# Fitting an antibody to the helices of interleukin-4

This site on interleukin-4 from Cercocebus atys poses a mixed chemical problem. Its largely helical surface sets aromatic rings among acidic, basic and neutral polar side chains, so a binder must cover greasy patches without burying charges that lack partners.

Target sequence: HNCHIALREIIETLNSLTEQKTLCTKLTITDILAASKNTTEKETFCRAATVLRQFYSHHEKDTRCLGASAQQFHRHKQLIRFLKRLDRNLWGLAGLNSCPVKEASQSTLEDFLERLKTIMREKYSKCSS

Starting antibody Fv, heavy and light chains: VH: QVQLQESGPGLVKPSETLSLTCTVSGFSVSDYDWHWVRQAPGKGLEWLGVIEYLGLTIYNTPFTSRLTISVDTSKNQFSLKLSSVTAADTAVYYCAREDDDGLLHWGQGTLVTVSS VL: EIVLTQSPDFQSVTPKEKVTITCRASQSILRSLHWYQQKPDQSPKLLIKHASTLASGIPSRFSGSGSGTDFTLTINSLEAEDAATYYCQQDFSYPFTFGQGTKLEIK

Predicted complex (target, then binder):
């Protein structure tokens, strides 16, 4: 029912994030989403949210991310805000109390966000008709 | 509940310094980004600047030589000083807190008139 | 500096009608655009954040859309209390800027 609204918001946020480059989208993350083939839809949402939460919790004040200029500082803050928004939206769609971690791989944040965008677009197309 | 209250003189003489304080209740001034915005009578909103939670200050281009924004954590306040004022600086001045997106919390505004 | 241009500057509107206000940015600001309502002698009130997200406590007759350079605020079924001046604002890059405002009056 509400999957069109929630998925559209997620996709639009991901579009903004992947178009805007910051110092920290190249950092390597622990990608628990890419490691498993037998993932339910709710597990997909919660694992994606967990990846995002681990990133912004660790890197919000990371000096490698804040950069040397006021504009770089501002863009990092925007990245963090958008990641937090994605986390909230994905966690809400998952509707789970916990998200068990099974396997992990390594990705950059940039590659993870592009993959997540692809996944969300696929789910949106199946929701639309 | 977050409350913001501007205070300061309502009348300032030309060439002097306009000084305003925003008193914050409900949250620590150290944890958020705090903005000043003004509105000349009958005119639109003008962003003046921000002090970010890590201490970085950014001022709108016309004000970079005249504007100082600072924080006083012991009083839970942040302040604006605008030097060398003219009649063009007559406006209602607002303090505001930036939330996730946008300026959600605003003070009620205080009119400052620059006149001899 | 990013210039935001609103249209129209002024609009006189009949209650219950649909109202559309536009904001155009001089360069892409992605979705980093917010809408505020200001009634006479009051502080601005955040209506729409991040182009399309309704701020807490705002009636559902308000909606926002757009990305990049072209943004729209829509009021479906205008109410008398919606008579106000509306501003768009970007926080994509410093300095933050506001549009010049759109004043709505009730016929």
């Amino acid at each position: 029912h509400n999957c069109h609204i929630a998925l559209r918001e997620i996709i639009e946020t991901l579009n903004s994030l992947t178009e805007q480059k910051t110092l920290c989208t190249k950092l390597t993350i622990t990608d628990i989403l890419a490691a498993s083939k037998n993932t339910t839809e709710k597990e997909t949402f919660c694992r994606a949210a967990t990846v995002l939460r681990q990133f912004y919790s660790h890197h919000e004040k990371d000096t490698r991310c804040l950069g040397a200029s006021a504009q770089q500082f501002h863009r990092h803050k925007q990245l963090i805000r958008f990641l937090k928004r994605l986390d909230r939206n994905l966690w809400g769609l998952a509707g789970l109390n916990s998200c068990p971690v099974k396997e992990a791989s390594q990705s950059t944040l940039e590659d993870f966000l592009e993959r997540l965008k692809t996944i969300m677009r696929e789910k949106y197309s199946k929701c639309s008709s | 509940q977050v409350q913001l209250q501007e205070s300061g003189p309502g009348l300032v003489k030309p060439s002097e310094t306009l000084s305003l304080t925003c008193t914050v209740s409900g949250f620590s001034v150290s944890d958020y980004d705090w903005h000043w915005v003004r509105q000349a009578p009958g005119k639109g909103l003008e962003w003046l600047g921000v002090i970010e939670y890590l201490g970085l200050t950014i001022y709108n281009t016309p004000f970079t030589s005249r504007l100082t924004i600072s924080v006083d954590t012991s009083k839970n306040q942040f302040s604006l000083k605008l030097s060398s004022v003219t009649a063009a600086d007559t406006a209602v001045y607002y303090c505001a807190r930036e939330d996730d997106d946008g300026l959600l919390h605003w003070g009620q505004g205080t009119l400052v008139t620059v006149s001899s | 500096e990013i210039v935001l241009t609103q249209s129209p500057d002024f609009q006189s509107v009949t209650p219950k009608e649909k109202v559309t206000i536009t904001c155009r940015a001089s360069q892409s600001i992605l979705r980093s655009l917010h809408w505020y309502q200001q009634k006479p002698d009051q502080s601005p009130k955040l209506l729409i954040k991040h182009a399309s997200t309704l701020a807490s406590g705002i009636p559902s007759r308000f909606s926002g859309s757009g990305s990049g350079t072209d943004f729209t605020l829509t009021i479906n079924s205008l109410e008398a209390e919606d008579a106000a001046t509306y501003y768009c604002q970007q926080d994509f890059s410093y300095p933050f800027t506001f549009g010049q405002g759109t004043k709505l009056e009730i016929k």

Numbering is sequential along each chain. Every structure and outcome here comes from computation, with no laboratory measurement behind it. Binder residues are marked heavy or light. Each mutant is made from, and compared with, the running best, initially the starting design, which has no reliable pose on the target.

## Heavy I58F

Q: Does heavy I58F sacrifice binding strength?

A: Yes, predicted strength falls. CDR-H2 trades a branched side chain for a ring, but no reliable pose emerges to show why that hurts.

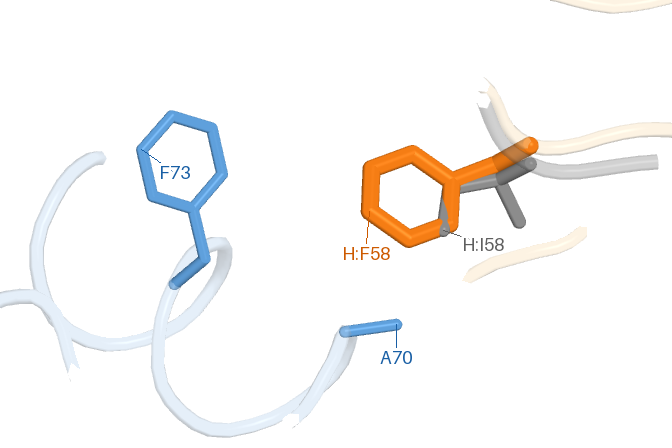
Heavy I58F with target Ala70 and Phe73, the old side chain gray, the new orange and the target blue. Here and below, any dashes link polar atoms that lie close in one sampled model; the text goes by what most predictions agree on, which may be fewer bonds.

## Light L30H

Q: If I introduce light L30H, does binding go down?

A: Yes, it is predicted to drop. Histidine makes this CDR-L1 position more polar, though neither version is placed firmly enough to identify a lost contact.

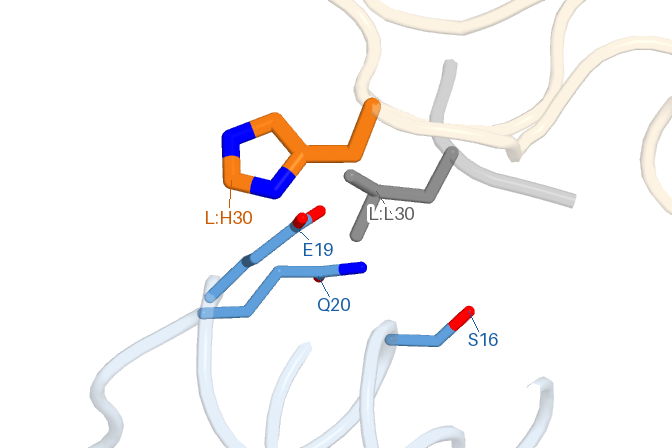
Light L30H with target Ser16, Glu19 and Gln20.

## Heavy E52Y

Q: How would you describe the impact of heavy E52Y on binding?

A: Negative, by prediction. A bulky aromatic replaces an acid in CDR-H2, and the pose stays uncertain.

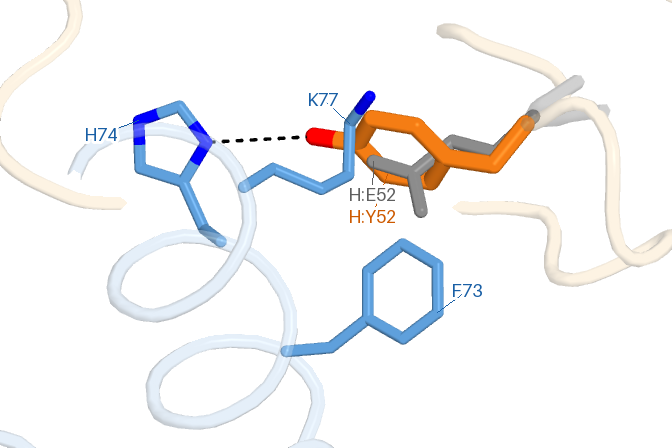
Heavy E52Y with target Phe73, His74 and Lys77.

## Light H50Y

Q: How does binding shift, if at all, with light H50Y?

A: Computed binding shifts downward. Tyrosine puts a larger ring in CDR-L2, but there are no trustworthy contacts to explain the loss.

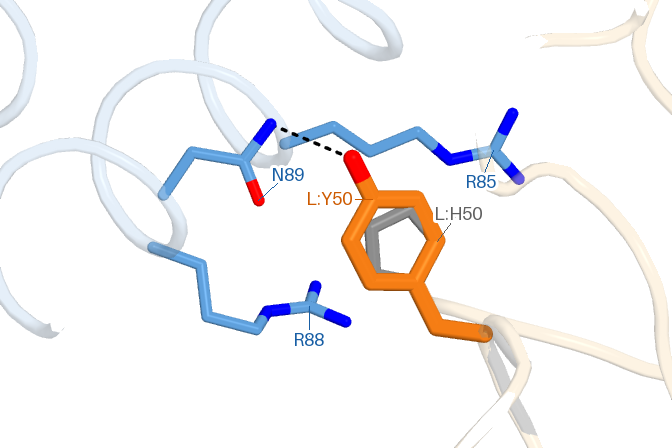
Light H50Y with target Arg85, Arg88 and Asn89, the old binder overlaid on the new pose.

## Heavy L54R and I58F, light S32L

Q: What would you expect from heavy L54R and I58F with light S32L?

A: Expect weaker binding. CDR-H2 gains a positive charge and a ring, while CDR-L1 becomes greasier. The pose is unresolved, and no swap can be singled out.

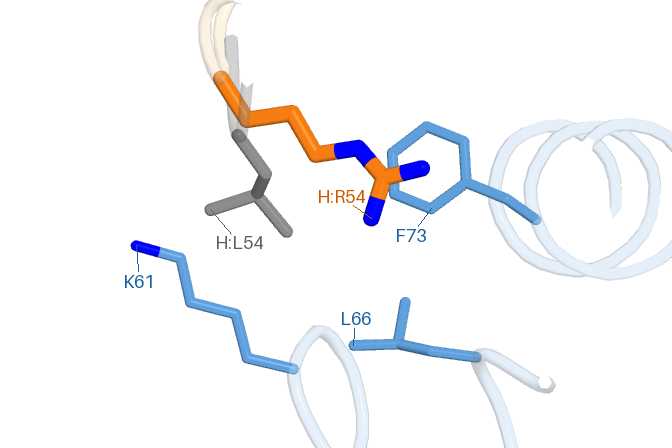
Heavy L54R with target Lys61, Leu66 and Phe73.

## Light F96Q

Q: Does light F96Q sacrifice binding strength?

A: Yes, modelled binding weakens. Replacing a CDR-L3 ring with a flexible amide may remove useful packing, though no dependable structure confirms it.

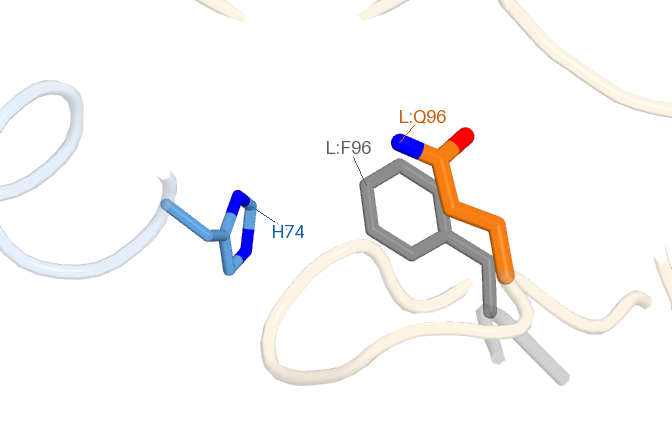
Light F96Q with target His74.

## Heavy E52S and L56I, light S32L

Q: If I introduce heavy E52S and L56I with light S32L, does binding go down?

A: No, predicted binding holds about steady. Removing an acid, moving a branch and adding a leucine leave the pose unsettled, and the starting design remains the running best.

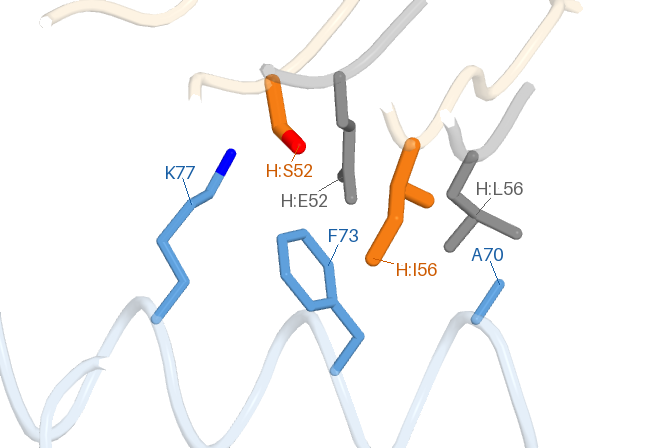
Heavy E52S and L56I with target Ala70, Phe73 and Lys77.

## Heavy E52S, L54R and G102D

Q: What is the impact of heavy E52S, L54R and G102D on binding?

A: Negative, as computed. The swaps redistribute charge across CDR-H2 and CDR-H3 and remove a flexible glycine. Without a credible pose, the cause stays open.

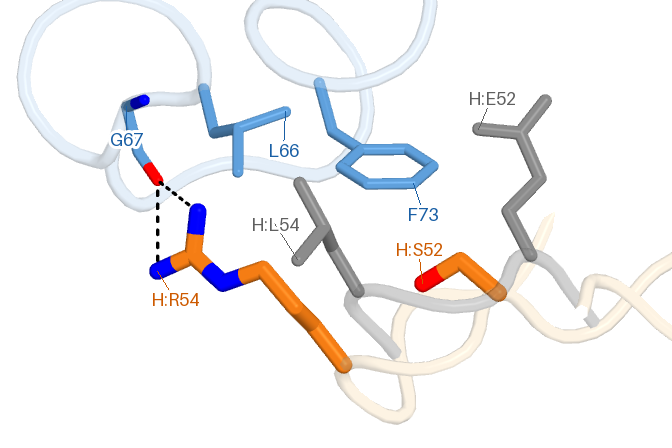
Heavy L54R and E52S with target Leu66, Gly67 and Phe73, the old binder overlaid on the new pose.

## Heavy E98Q

Q: Can you tell me how binding shifts with heavy E98Q?

A: Probably downward, though this prediction carries some doubt. Glutamine keeps the shape of this CDR-H3 residue but drops its charge, hinting that the acid matters. No contacts can be assigned.

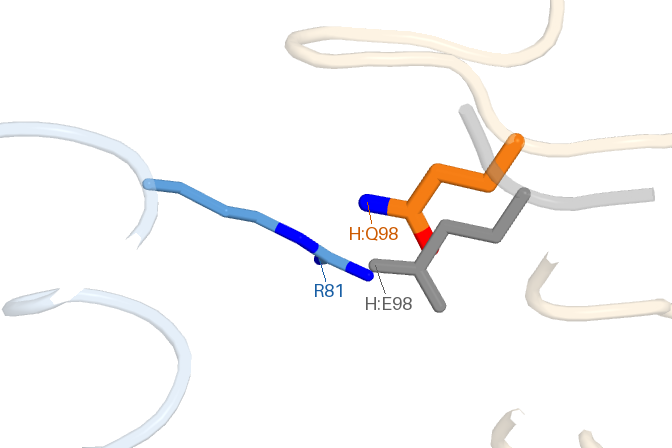
Heavy E98Q with target Arg81.

## Light Y94S

Q: What would you expect if light Y94S were applied?

A: Expect weaker binding. Serine keeps a hydroxyl in CDR-L3 but gives up the ring and its reach, a possible cost that the uncertain pose cannot confirm.

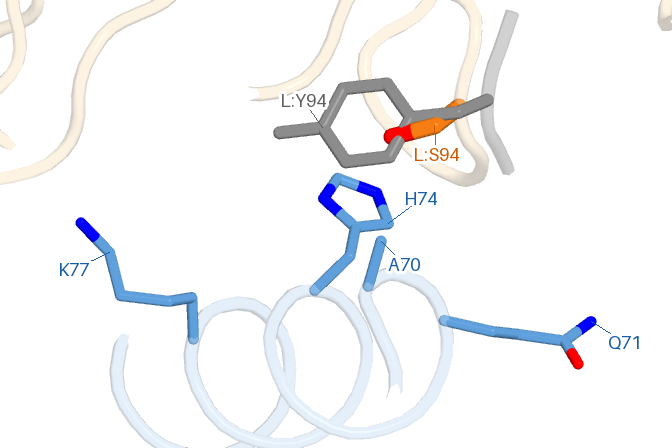
Light Y94S with target Ala70, Gln71, His74 and Lys77.

## Heavy L56I and I58F, light S32L

Q: Do heavy L56I and I58F with light S32L sacrifice binding strength?

A: No, predicted strength improves greatly, and this mutant becomes the running best. A defined pose appears: heavy Ile56 rests against target Ala70 and Phe73, heavy Phe58 against target Ala70, and light Leu32 against target Phe82.

Both chains now cover nonpolar target surface, which plausibly anchors the antibody. Credit belongs to the combination, since each swap has already appeared in a mutant that brought no gain.

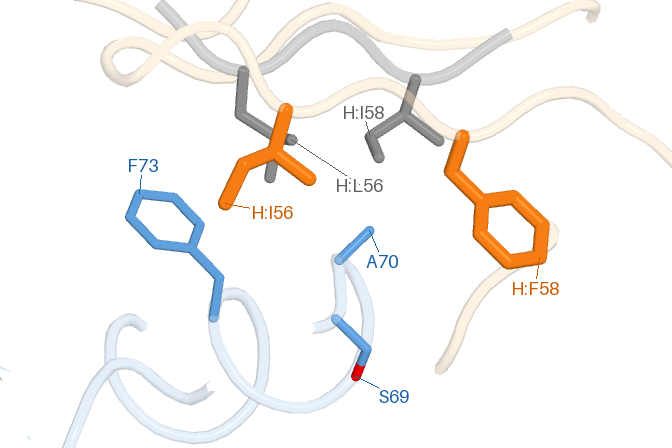
Heavy L56I and I58F with target Ser69, Ala70 and Phe73.

## Heavy E52S and L54R, light F96Y

Q: If I introduce heavy E52S and L54R with light F96Y, does binding go down?

A: No, modelled binding holds roughly steady, and the running best stands. Heavy Ser52 keeps target Phe73 but loses Ala70, while heavy Arg54 meets target Leu66 instead of Phe73. Light Tyr96 adds a hydrogen bond to the existing packing with target His74.

Elsewhere, heavy Tyr53 reaches target Lys61 and Lys77, and heavy Asp100 pairs with target Lys84, but heavy Asp33 and Glu98 lose their salt bridges to target Lys77. Gains and losses seem to cancel.

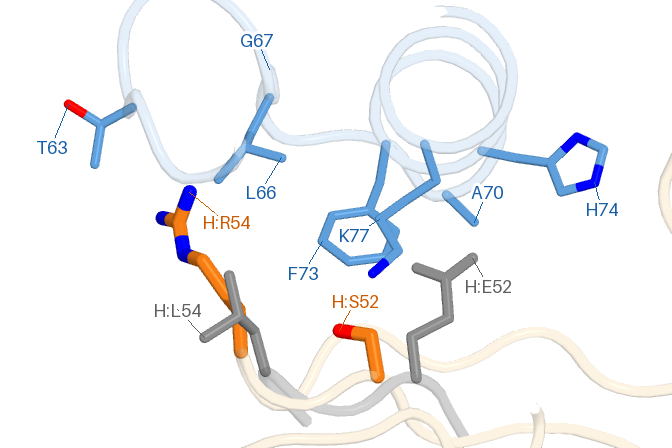
Heavy E52S and L54R with target Leu66, Ala70, Phe73, His74 and Lys77.

## Heavy L54R

Q: How would you describe the impact of heavy L54R alone?

A: Strongly negative for predicted binding. Heavy Leu54 lies against target Phe73, and with arginine there the pose is no longer reliable. A charged side chain probably suits that ring poorly. Heavy E52S and light F96Y, singly or together, apparently offset this cost in the previous mutant.

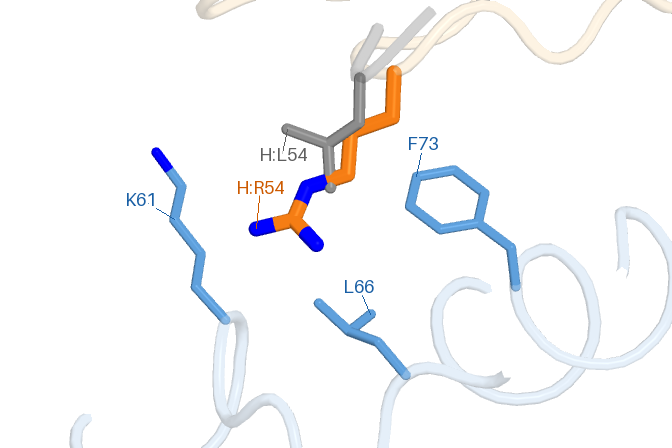
Heavy L54R with target Lys61, Leu66 and Phe73.

## Light Y94H

Q: How does binding shift, if at all, with light Y94H?

A: Computed binding shifts sharply downward, and the defined pose is lost. Light Tyr94 spans target Ala70, Gln71 and His74, with a backbone hydrogen bond to Gln71. Both histidine and serine fall short here, suggesting that the larger ring is needed to cover this stretch of helix.

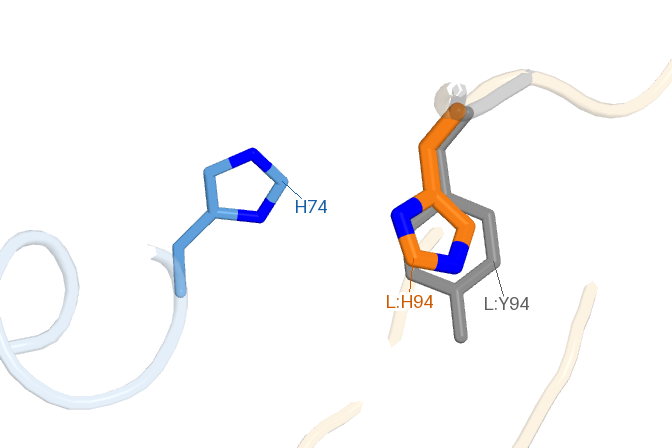
Light Y94H with target His74, the old binder overlaid on the new pose.

## Heavy E52S and L103D, light F96Y

Q: What would you expect from heavy E52S and L103D with light F96Y?

A: Expect stronger binding; this mutant becomes the running best. Heavy Ser52 keeps target Phe73 and gives up Ala70, while light Tyr96 sits against target His74 as phenylalanine did. Heavy position 103 has no lasting target contact before or after.

Heavy Asp101 also loses its salt bridge to target Arg85, and light His50 its packing with target Phe82, so the contacts do not explain the gain. Removing an acid from a nonpolar patch may help, but no swap is isolated.

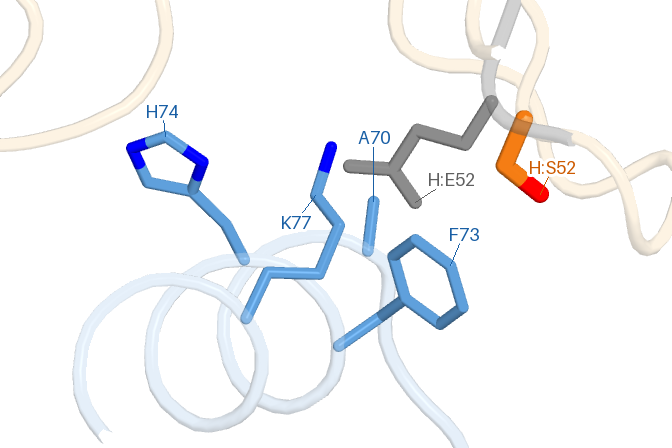
Heavy E52S with target Ala70, Phe73, His74 and Lys77.

## Light H50E

Q: Does light H50E sacrifice binding strength?

A: No, predicted strength improves, and the swap joins the running best. Where light His50 offers target Arg85 a hydrogen bond, glutamate forms a salt bridge. The charge pairing seems to outweigh two costs: light Lys49 now lies near the similarly positive Arg85, and heavy Asp99 loses a backbone hydrogen bond to target Arg81.

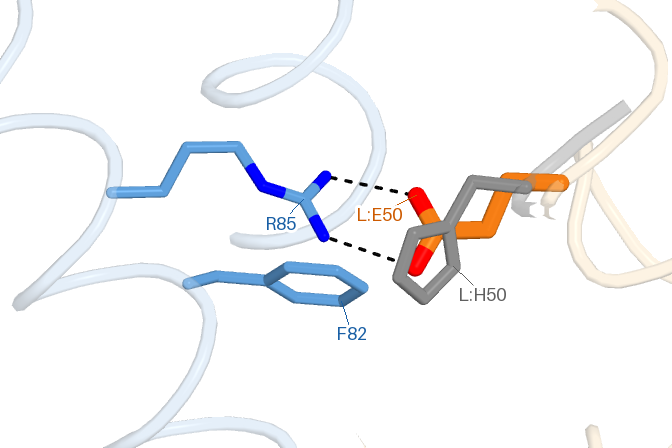
Light H50E with target Phe82 and Arg85.

## Heavy D100W and D101G, light E50H

Q: If I introduce heavy D100W and D101G with light E50H, does binding go down?

A: Yes, it is predicted to drop. Heavy Trp100 retains the backbone hydrogen bond to target Arg81, which heavy position 101 only grazes either way. Light His50 returns from a salt bridge to a hydrogen bond with target Arg85.

Backbone hydrogen bonds gained from heavy Asp99 to target Arg81 and from light Phe92 to target Gln78 do not compensate. The lost bridge probably contributes, though removing CDR-H3 acids near a basic surface may also hurt.

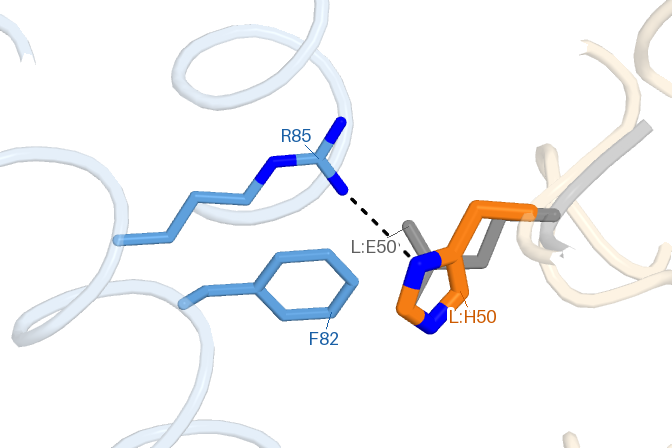
Light E50H with target Phe82 and Arg85.

## Heavy I56V and F58L, light E50H

Q: What is the impact of heavy I56V and F58L with light E50H?

A: Severely negative for modelled binding, with no dependable pose left. The heavy swaps shrink the side chains covering target Ala70 and Phe73, and the light swap removes the acid paired with target Arg85. Thinner packing plausibly compounds the lost charge, but their shares cannot be separated.

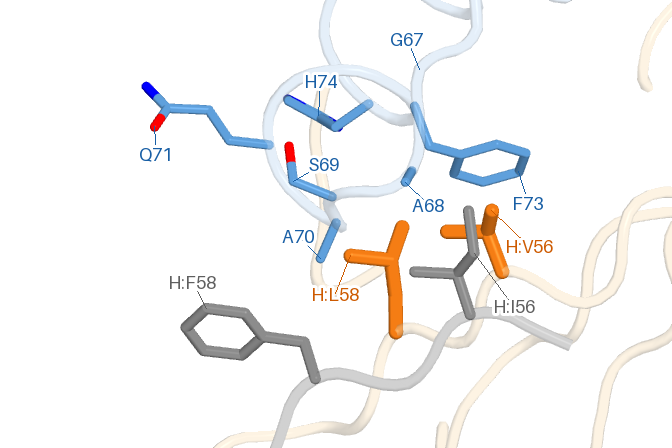
Heavy I56V and F58L with target Ser69, Ala70, Gln71, Phe73 and His74.

## Heavy S52Y, light L32A and S52T

Q: Can you tell me how binding shifts with heavy S52Y plus light L32A and S52T?

A: Predicted binding shifts downward, so the running best stands. Heavy Tyr52 meets target Phe73 as serine does, but heavy Tyr53 loses that ring and heavy Asp33 stops packing against target Lys77. Light Leu32 brushes target Gln20, Gln78 and Phe82, whereas alanine makes no stable contact. Neither residue at light position 52 engages the target.

Light Phe92 gains a backbone hydrogen bond to target His74, yet crowding in CDR-H2 or lost reach in CDR-L1 may cost more.

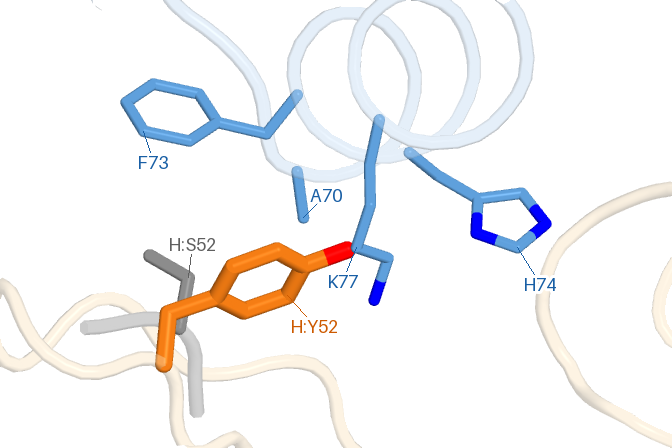
Heavy S52Y with target Ala70, Phe73, His74 and Lys77.

## The resulting design

The overall best is the mutant that adds light H50E. It carries heavy E52S, L56I, I58F and L103D with light S32L, H50E and F96Y. Its predicted binding is far better than the starting design's, and its interface is modelled with moderate confidence.

Final sequence: VH: QVQLQESGPGLVKPSETLSLTCTVSGFSVSDYDWHWVRQAPGKGLEWLGVISYLGITFYNTPFTSRLTISVDTSKNQFSLKLSSVTAADTAVYYCAREDDDGDLHWGQGTLVTVSS VL: EIVLTQSPDFQSVTPKEKVTITCRASQSILRLLHWYQQKPDQSPKLLIKEASTLASGIPSRFSGSGSGTDFTLTINSLEAEDAATYYCQQDFSYPYTFGQGTKLEIK

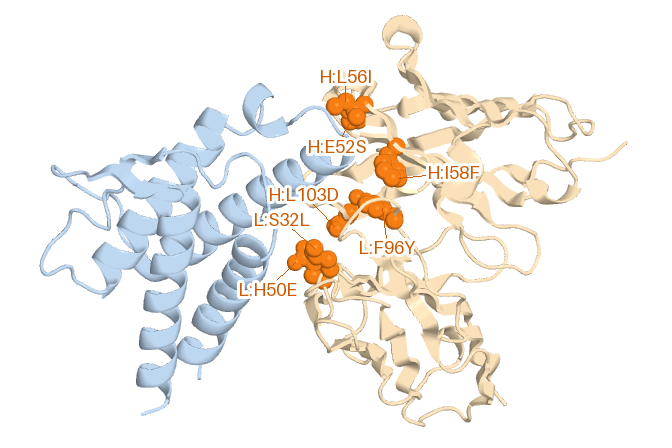
The final complex, with the target pale blue, the binder pale orange and side chains that differ from the start as orange spheres.

## What this target wants

The predictions favor hydrophobic cover over target Ala70 and Phe73, supplied by heavy Tyr53, Leu54, Ile56 and Phe58, with a small serine at heavy position 52. They favor large aromatics at light positions 94 and 96, against target His74. Light Leu30 lies along target Ser16, Glu19 and Gln20, while light Leu32 is supported only as part of a combination.

Around this core, the modelled interface pairs opposite charges: heavy Asp33 and Glu98 with target Lys77, heavy Glu98 with target Arg81, light Arg31 with target Glu12, and light Glu50 with target Arg85. That last pairing has the clearest support, a gain from a lone swap.

The predictions argue against an uncompensated arginine at heavy position 54, tyrosine at heavy position 52, smaller residues at light position 94, glutamine at light position 96 and histidine at light position 30. They also disfavor giving up the acid at light position 50, especially while trimming heavy positions 56 and 58.